Fitting a minibinder to a DUF4422 protein

How do you persuade a small protein to cover a surface that mixes oily side chains, charged groups and exposed backbone? Each asks for a different partner, and any polar group we bury needs something to replace its water. That is the problem posed by our target, a DUF4422 domain-containing protein from Negativicutes. Every structure and every change in binding here comes from a model's prediction, and none from an experiment.

Here is the target: RSSDLHPVIVPDKRKYYIETNRSHYNHAHHSDGLDLAETIIKEQCPEYLPAFEKVMNRTWAHMFNMFVMRRDLYDAYMQWLFGILFEIEKRVDITGWDTYESRIFGFVAERLLDVWLGYHQIDYAEQNVSFLEKQNWIKKGGQFLERKFFGKQFRNSIVKAGSLS

And here is the 84-residue binder we start from: MKEKTLEEELSELPPEEREIALQLLEAMETGSLNVPPKALAAMMEMHEEMRKEPGKKVVRGPLGVFVDDDVDPEAAFRAMVKED

Here is the predicted structure of the unmutated complex.
Amino acid sequence: RSSDLHPVIVPDKRKYYIETNRSHYNHAHHSDGLDLAETIIKEQCPEYLPAFEKVMNRTWAHMFNMFVMRRDLYDAYMQWLFGILFEIEKRVDITGWDTYESRIFGFVAERLLDVWLGYHQIDYAEQNVSFLEKQNWIKKGGQFLERKFFGKQFRNSIVKAGSLS
Amino acid sequence: MKEKTLEEELSELPPEEREIALQLLEAMETGSLNVPPKALAAMMEMHEEMRKEPGKKVVRGPLGVFVDDDVDPEAAFRAMVKED
């Protein structure tokens, strides 16, 4: 069992069966996020584009931003992902969007995980996750971040973000 | 010792920064990186500081979880999905 130790763990696949990841995204969200992600990949990291197209044409994905990674892989993924998200931030106009629609970065990130895993040929494993366990992951994440929220670092980050405008 | 409540901290922020902070609080309650554009930098700065904390072998970031080399990622995943 531990002989197959994988550096990345994700949940079991969420399957759409006949609908592609691109189509499902565009039915659920403004297409701007995914369109911008594709454009930015073409411009700044075109070597990822074949993996992006493969994932977008698939009918399943690893969703909810649920994953465990070894630190070095996590750092590499975050650098790549946030590089794309910051570029989307510069280009997207969310004027008039409601609160749910404005959660674009989380929605995009959910679809970019598999792109990164595919491009780097990561040896990941899946773990079955029940509906209640998914809810617990989200709840525990929120509670953990709330505890950090009262820290000096969080306030400094808010101040820096506000000063950009 | 002078610790401010979250409400006091929020009231001291300029209106633009207060709005960002309130939206971050909502995103944190949902446990996701579903934040407005201006808050994205704050989440990344917080992550950079969290990853530097000594003695932590399993750390929740703004997305997912990362583990040190001596931690079994599968065991960490199972622990993170369980109720406490």
């Amino acid at each position: 069992r531990s002989s197959d130790l994988h550096p990345v763990i994700v949940p079991d696949k969420r399957k759409y069966y006949i609908e592609t990841n691109r189509s499902h995204y565009n039915h659920a969200h403004h297409s701007d996020g995914l369109d911008l992600a594709e454009t930015i990949i073409k411009e700044q990291c075109p070597e990822y584009l074949p993996a992006f197209e493969k994932v977008m044409n698939r009918t399943w994905a690893h969703m909810f931003n649920m994953f465990v990674m070894r630190r070095d892989l996590y750092d590499a993924y975050m650098q790549w992902l946030f590089g794309i998200l910051f570029e989307i931030e510069k280009r997207v106009d969310i004027t008039g969007w409601d609160t749910y629609e404005s959660r674009i970065f989380g929605f995009v990130a959910e679809r970019l995980l598999d792109v990164w895993l595919g491009y780097h040929q990561i040896d990941y494993a899946e773990q079955n996750v029940s509906f209640l366990e998914k809810q617990n992951w989200i709840k525990k994440g929120g509670q953990f971040l709330e505890r950090k929220f009262f820290g000096k670092q969080f306030r400094n980050s808010i101040v820096k973000a506000g000063s950009l405008s | 010792m002078k610790e401010k409540t979250l409400e006091e901290e929020l009231s001291e922020l300029p209106p633009e920064e207060r709005e960002i902070a309130l939206q971050l609080l909502e995103a944190m309650e949902t446990g996701s990186l579903n934040v407005p554009p201006k808050a994205l930098a704050a989440m990344m700065e917080m992550h950079e500081e969290m990853r530097k904390e000594p003695g932590k072998k399993v750390v929740r970031g703004p997305l997912g979880v990362f583990v040190d080399d001596d931690v079994d990622p599968e065991a960490a995943f199972r622990a993170m999905v369980k109720e406490d």

Substitutions are always in the binder, and each round is compared with the best design so far, the parent sequence.

We begin with F77L/E83A. Phe77, on the binder's fourth helix, lies against a broad target patch including Ile9, Val68, Val129 and Trp137, while Glu83 only grazes Asn136 and Lys140. The variant underperforms in silico, so we keep the starting design. The pose shifts, Ala83 makes no steady contact, and leucine reaches just the target's Val68, Gln127 and Phe131. It is probably too small to replace the ring.

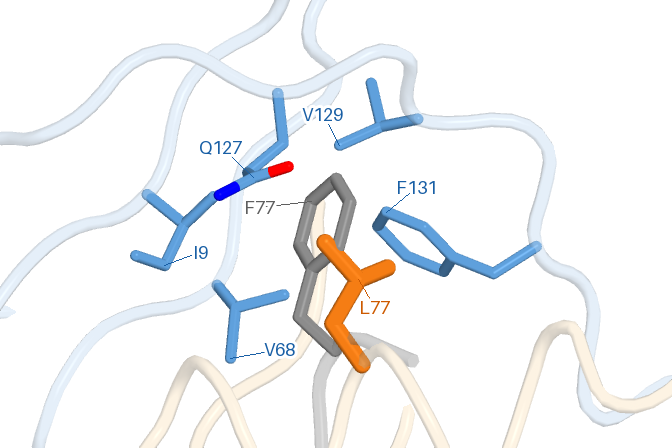
F77L near target Ile9, Val68 and Phe131, with the old binder laid onto the new pose; in close-ups the old side chain is gray, the new one orange and target residues blue. Each close-up shows one of several predicted models, with close polar atoms joined by dashes; a bond that most other predictions lack is treated as absent in the text.

Next comes A41G/G61L. Ala41, in the third helix, touches the target's Phe86, and the loop residue Gly61 hardly reaches its Tyr74. This pair outperforms the parent sequence in silico, and we carry both forward. Gly41 has no steady partner, but Leu61 now rests on Tyr74, and the binder's second helix gains contacts with target Ile158, Val159 and Ala161. Covering an aromatic face with leucine plausibly helps, though we cannot divide the credit.

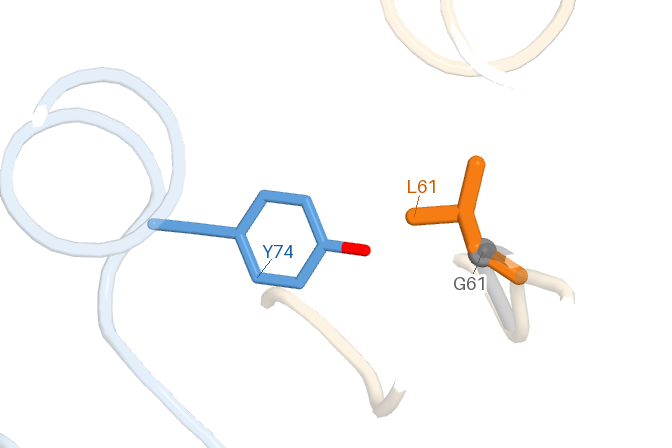
G61L beside target Tyr74.

Now take E45D/L61F. Glu45, in the third helix, forms a salt bridge with the target's Lys160, and Leu61 has its Tyr74 contact. In silico, the result underperforms and is set aside. The shorter aspartate scarcely reaches Lys160, while phenylalanine still meets Tyr74. Losing the bridge with nothing in return may be the cost.

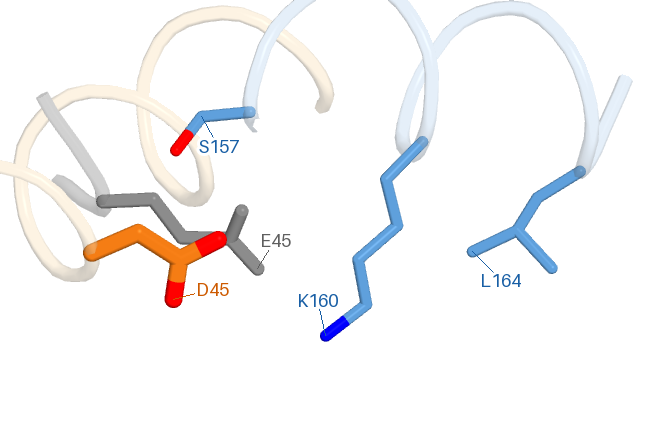
E45D with target Ser157, Lys160 and Leu164.

In G64V/K82Q, both positions are in loops. Gly64 brushes the target's Asn65, Phe67, Tyr74 and Trp137, and Lys82 makes a backbone hydrogen bond to its Lys140. The design underperforms badly in silico. The model cannot place it reliably, so we have no new contacts to read. Perhaps valine lacks room, or cannot adopt glycine's backbone shape.

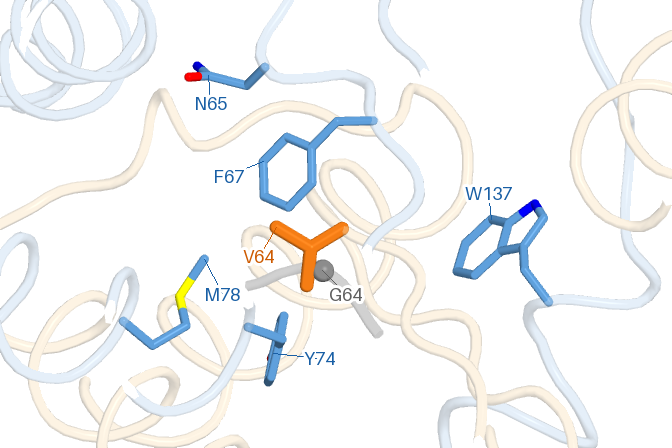
G64V among target Asn65, Phe67, Tyr74 and Trp137.

L13I/N34V changes two more loop residues, Leu13 lightly touching the target's Arg155 and Asn34 skimming its Arg103, Gly106 and Phe107. We again keep the parent sequence, because this variant underperforms in silico. Ile13 finds Phe150 and Val34 leans on Arg103, but the pose moves, and the binder's Leu6 and Glu17 lose their partners. The rearrangement seems to cost more than it offers.

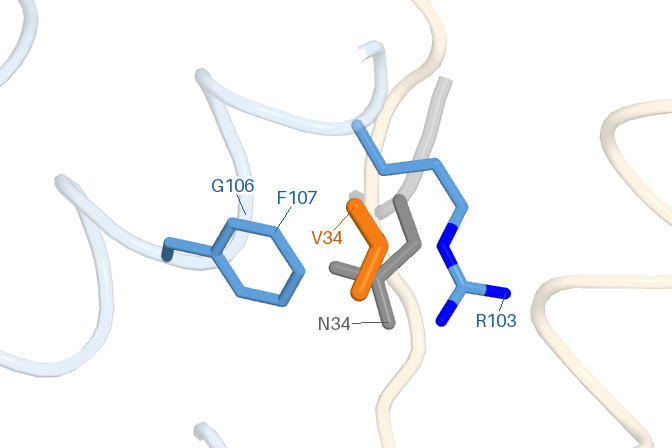
N34V with target Arg103, Gly106 and Phe107.

What about L33F/D68R? In the binder's loops, Leu33 hydrogen-bonds backbone to backbone with the target's Gly106, and Asp68 forms a salt bridge with its Arg71. The combination underperforms in silico. Phe33 keeps the hydrogen bond and adds packing on target Leu85, but Arg68 trades the salt bridge for a backbone hydrogen bond to Arg70. A positive charge beside Arg71 is the likelier liability.

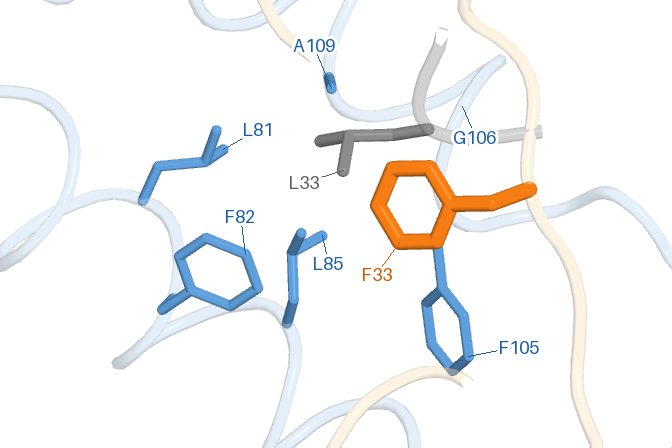
L33F near target Leu85, Phe105 and Gly106.

We turn to L6S/P73V. Leu6, in the first helix, sits on the target's Phe149 and Phe150, and Pro73, in the fourth, on its Pro7 and Ile9. Here the variant underperforms the parent sequence in silico. Ser6 exchanges the rings for a hydrogen bond to Glu146, while Val73 extends to Val8, Val68 and Arg70. Those gains may not repay the lost aromatic packing, or the loss of proline's rigidity.

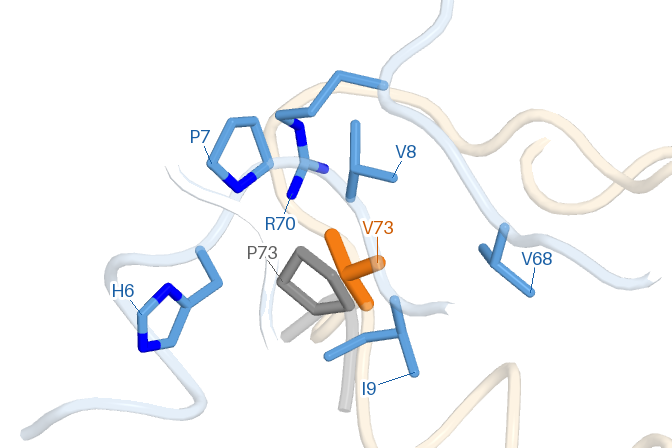
P73V with target Pro7, Val8, Ile9, Val68 and Arg70.

M28W/D68W brings in two tryptophans. Met28, in the second helix, lies against the target's Leu145 and Glu146, and Asp68 pairs with its Arg71. In silico this underperforms by a wide margin, and no trustworthy pose emerges. A rigid indole may not fit where flexible methionine does, and the acid for the salt bridge is gone too. Either could be responsible.

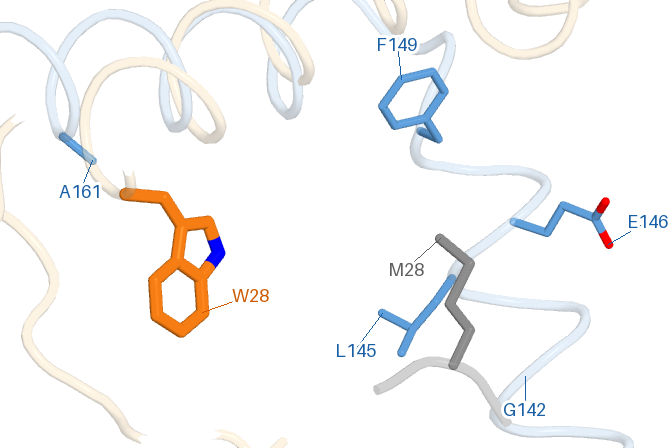
M28W near target Leu145, Glu146 and Phe149, with the variant laid onto the earlier design's pose.

Consider M50A/R60K. Met50, in the third helix, contacts the target's Phe144. Arg60, on the first strand, lies along its Trp137 and hydrogen-bonds to that residue's backbone. The pair underperforms in silico and is dropped. Alanine makes no lasting contact, and lysine touches Trp137 and Gly141 without the hydrogen bond. Each substitution removes an interaction, so both may contribute.

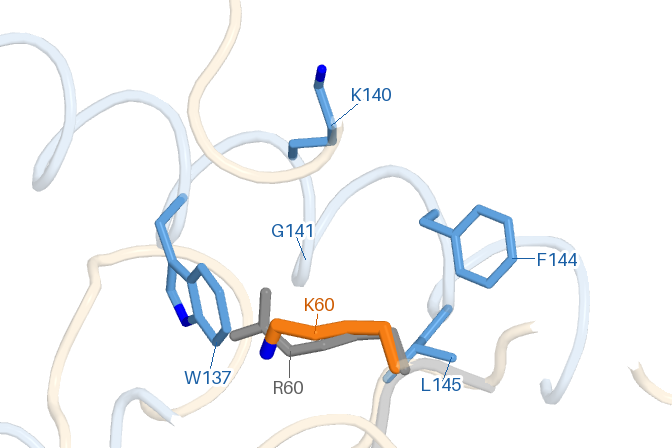
R60K with target Trp137, Gly141 and Phe144.

With V65L/F77Y we revisit Phe77 and its hydrophobic patch. Val65, on the second strand, pairs its backbone with the target's Phe67 and Met69, and its side chain meets Val68 and Trp137. This design underperforms heavily in silico. The strand pairing survives, but the pose shifts and both new side chains lose Trp137. Tyr77 hydrogen-bonds to the backbone of target Asn128 while leaving much of the patch, which suggests that a hydroxyl suits this spot poorly.

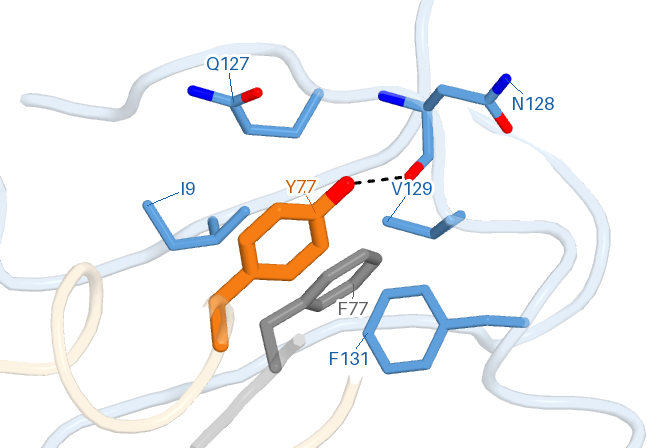
F77Y near target Ile9, Gln127 and Asn128, with the old binder laid onto the new pose.

V67W/F77V alters Phe77 again, along with Val67, a second-strand residue that touches the target's Val68 and Arg70 and pairs with the backbone of Met69 and Arg71. The outcome is a large underperformance in silico. Trp67 keeps the pairing and reaches target Pro7, but the pose shifts, and Val77 retains only Ile9 and Val68. All three replacements of Phe77 cover less of the patch, a likely common cause, although none is tested alone.

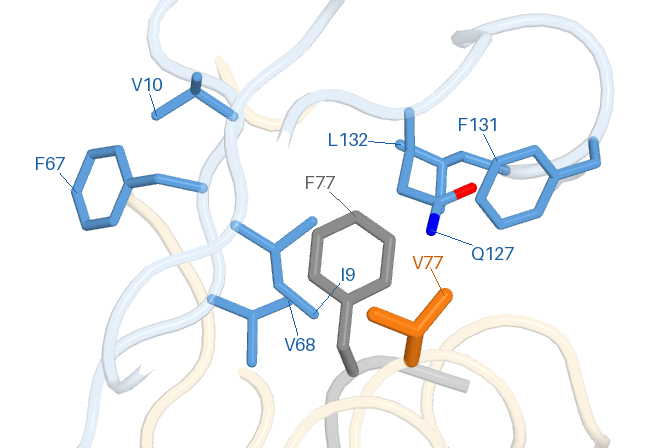
F77V with target Ile9, Val10, Val68 and Gln127.

Then we have E45F/L63Y. Glu45 holds its salt bridge to the target's Lys160. The loop residue Leu63 nestles against target Asn65, Phe67 and Met78, with a backbone hydrogen bond to Tyr74. The variant outperforms in silico and becomes the parent sequence. Phe45 spreads over Asn156, Ser157 and Lys160. Tyr63 keeps leucine's contacts, adds Leu81 and Ala109, and both touches and hydrogen-bonds to the target's Tyr77. It appears to fill spare room while satisfying its hydroxyl. The salt bridge, then, can be given up, perhaps when packing compensates, but neither substitution is isolated.

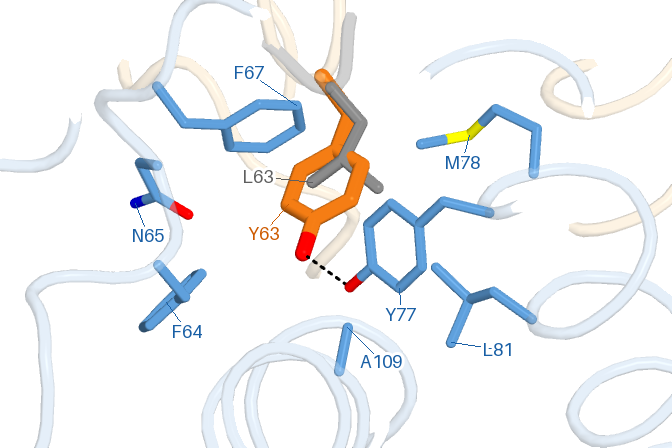
L63Y with target Asn65, Phe67, Tyr77, Met78, Leu81 and Ala109.

On this background we try L10I/V65W. Leu10, in the first helix, has no steady target partner, and Val65 still sits on the target's Val68 and Trp137. The design underperforms severely in silico. Ile10 also stays out of contact. Trp65 preserves the strand pairing and touches Trp137 and Phe144, but loses Val68. Together with the leucine variant, this suggests a site sized for valine, whose branched shape also favors a strand.

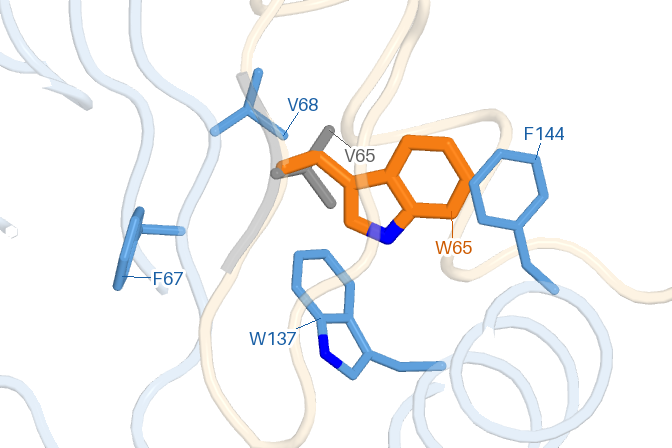
V65W among target Phe67, Val68, Trp137 and Phe144.

E12K/S32N concerns two glancing contacts, first-helix Glu12 with the target's Arg155 and loop Ser32 with its Asn65. Against the parent sequence, it underperforms in silico. Lys12 has no stable contact, and Asn32 settles against Asn65. Reversing a charge near arginine may hurt, but the contacts offer no clear explanation.

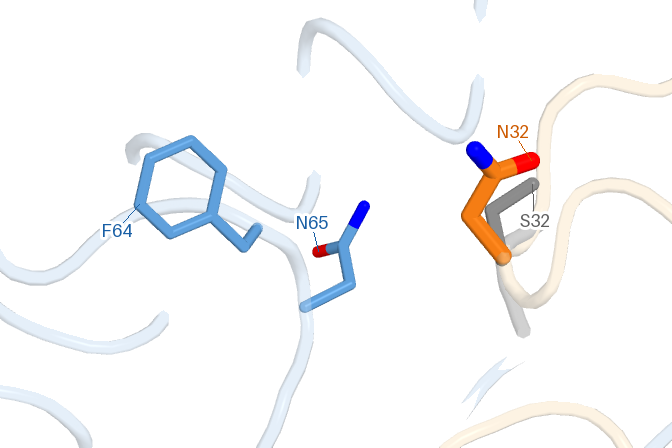
S32N beside target Phe64 and Asn65.

Now to M28V/K38E. Met28 here rests on the target's Leu145 and Phe154, while Lys38, in the third helix, just brushes its Ala161. In silico the variant greatly underperforms, and the model finds no dependable arrangement. With both valine and tryptophan faring poorly, methionine's flexible reach may matter, although each comes with a second substitution.

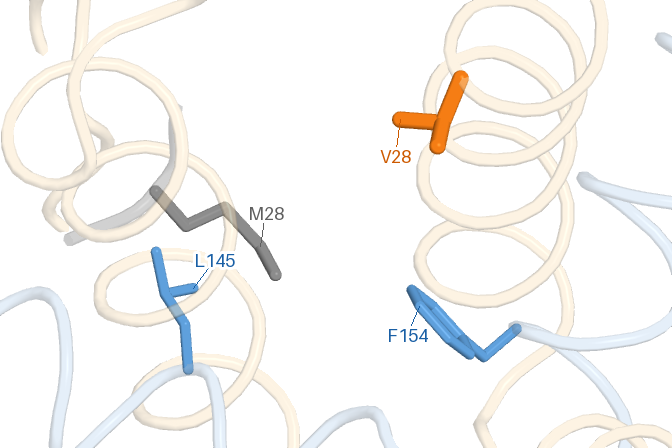
M28V near target Leu145 and Phe154, with the variant laid onto the earlier design's pose.

Our best design is therefore A41G/E45F/G61L/L63Y. It far outperforms the starting design in silico, with a confidently predicted interface.

Its sequence is: MKEKTLEEELSELPPEEREIALQLLEAMETGSLNVPPKALGAMMFMHEEMRKEPGKKVVRLPYGVFVDDDVDPEAAFRAMVKED

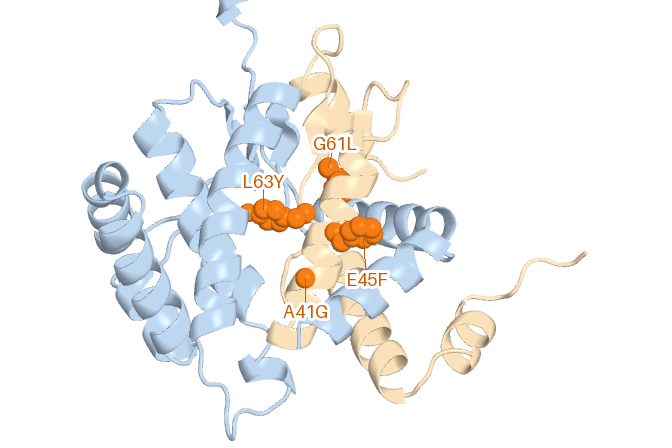
The final complex, with the target pale blue, the binder pale orange and side chains that differ from the start as orange spheres.

So what does this target want? The predictions favor a binder strand, through Val65 and Val67, paired with the target's backbone at Phe67, Met69 and Arg71, with glycine kept just before it at position 64. They favor phenylalanine at binder position 77 on the patch around target Ile9, Val68 and Trp137, tyrosine at 63 reaching the target's Tyr77, leucine at 61 on its Tyr74, and phenylalanine at 45 over its Ser157 and Lys160. The binder's Leu6, Met28 and Met50 cover the hydrophobic stretch from target Leu145 to Phe154. Among polar contacts, the model prefers to keep binder Asp68 against target Arg71, and binder Arg60 at the backbone of Trp137.

Since substitutions always come in pairs, these preferences are inferences. The predictions argue against enlarging the binder's strand valines, shrinking Phe77 or giving it a hydroxyl, replacing Met28 or Gly64, and removing the acid at 68. Extra bulk looks most useful where it fills open space and leaves the existing pose intact.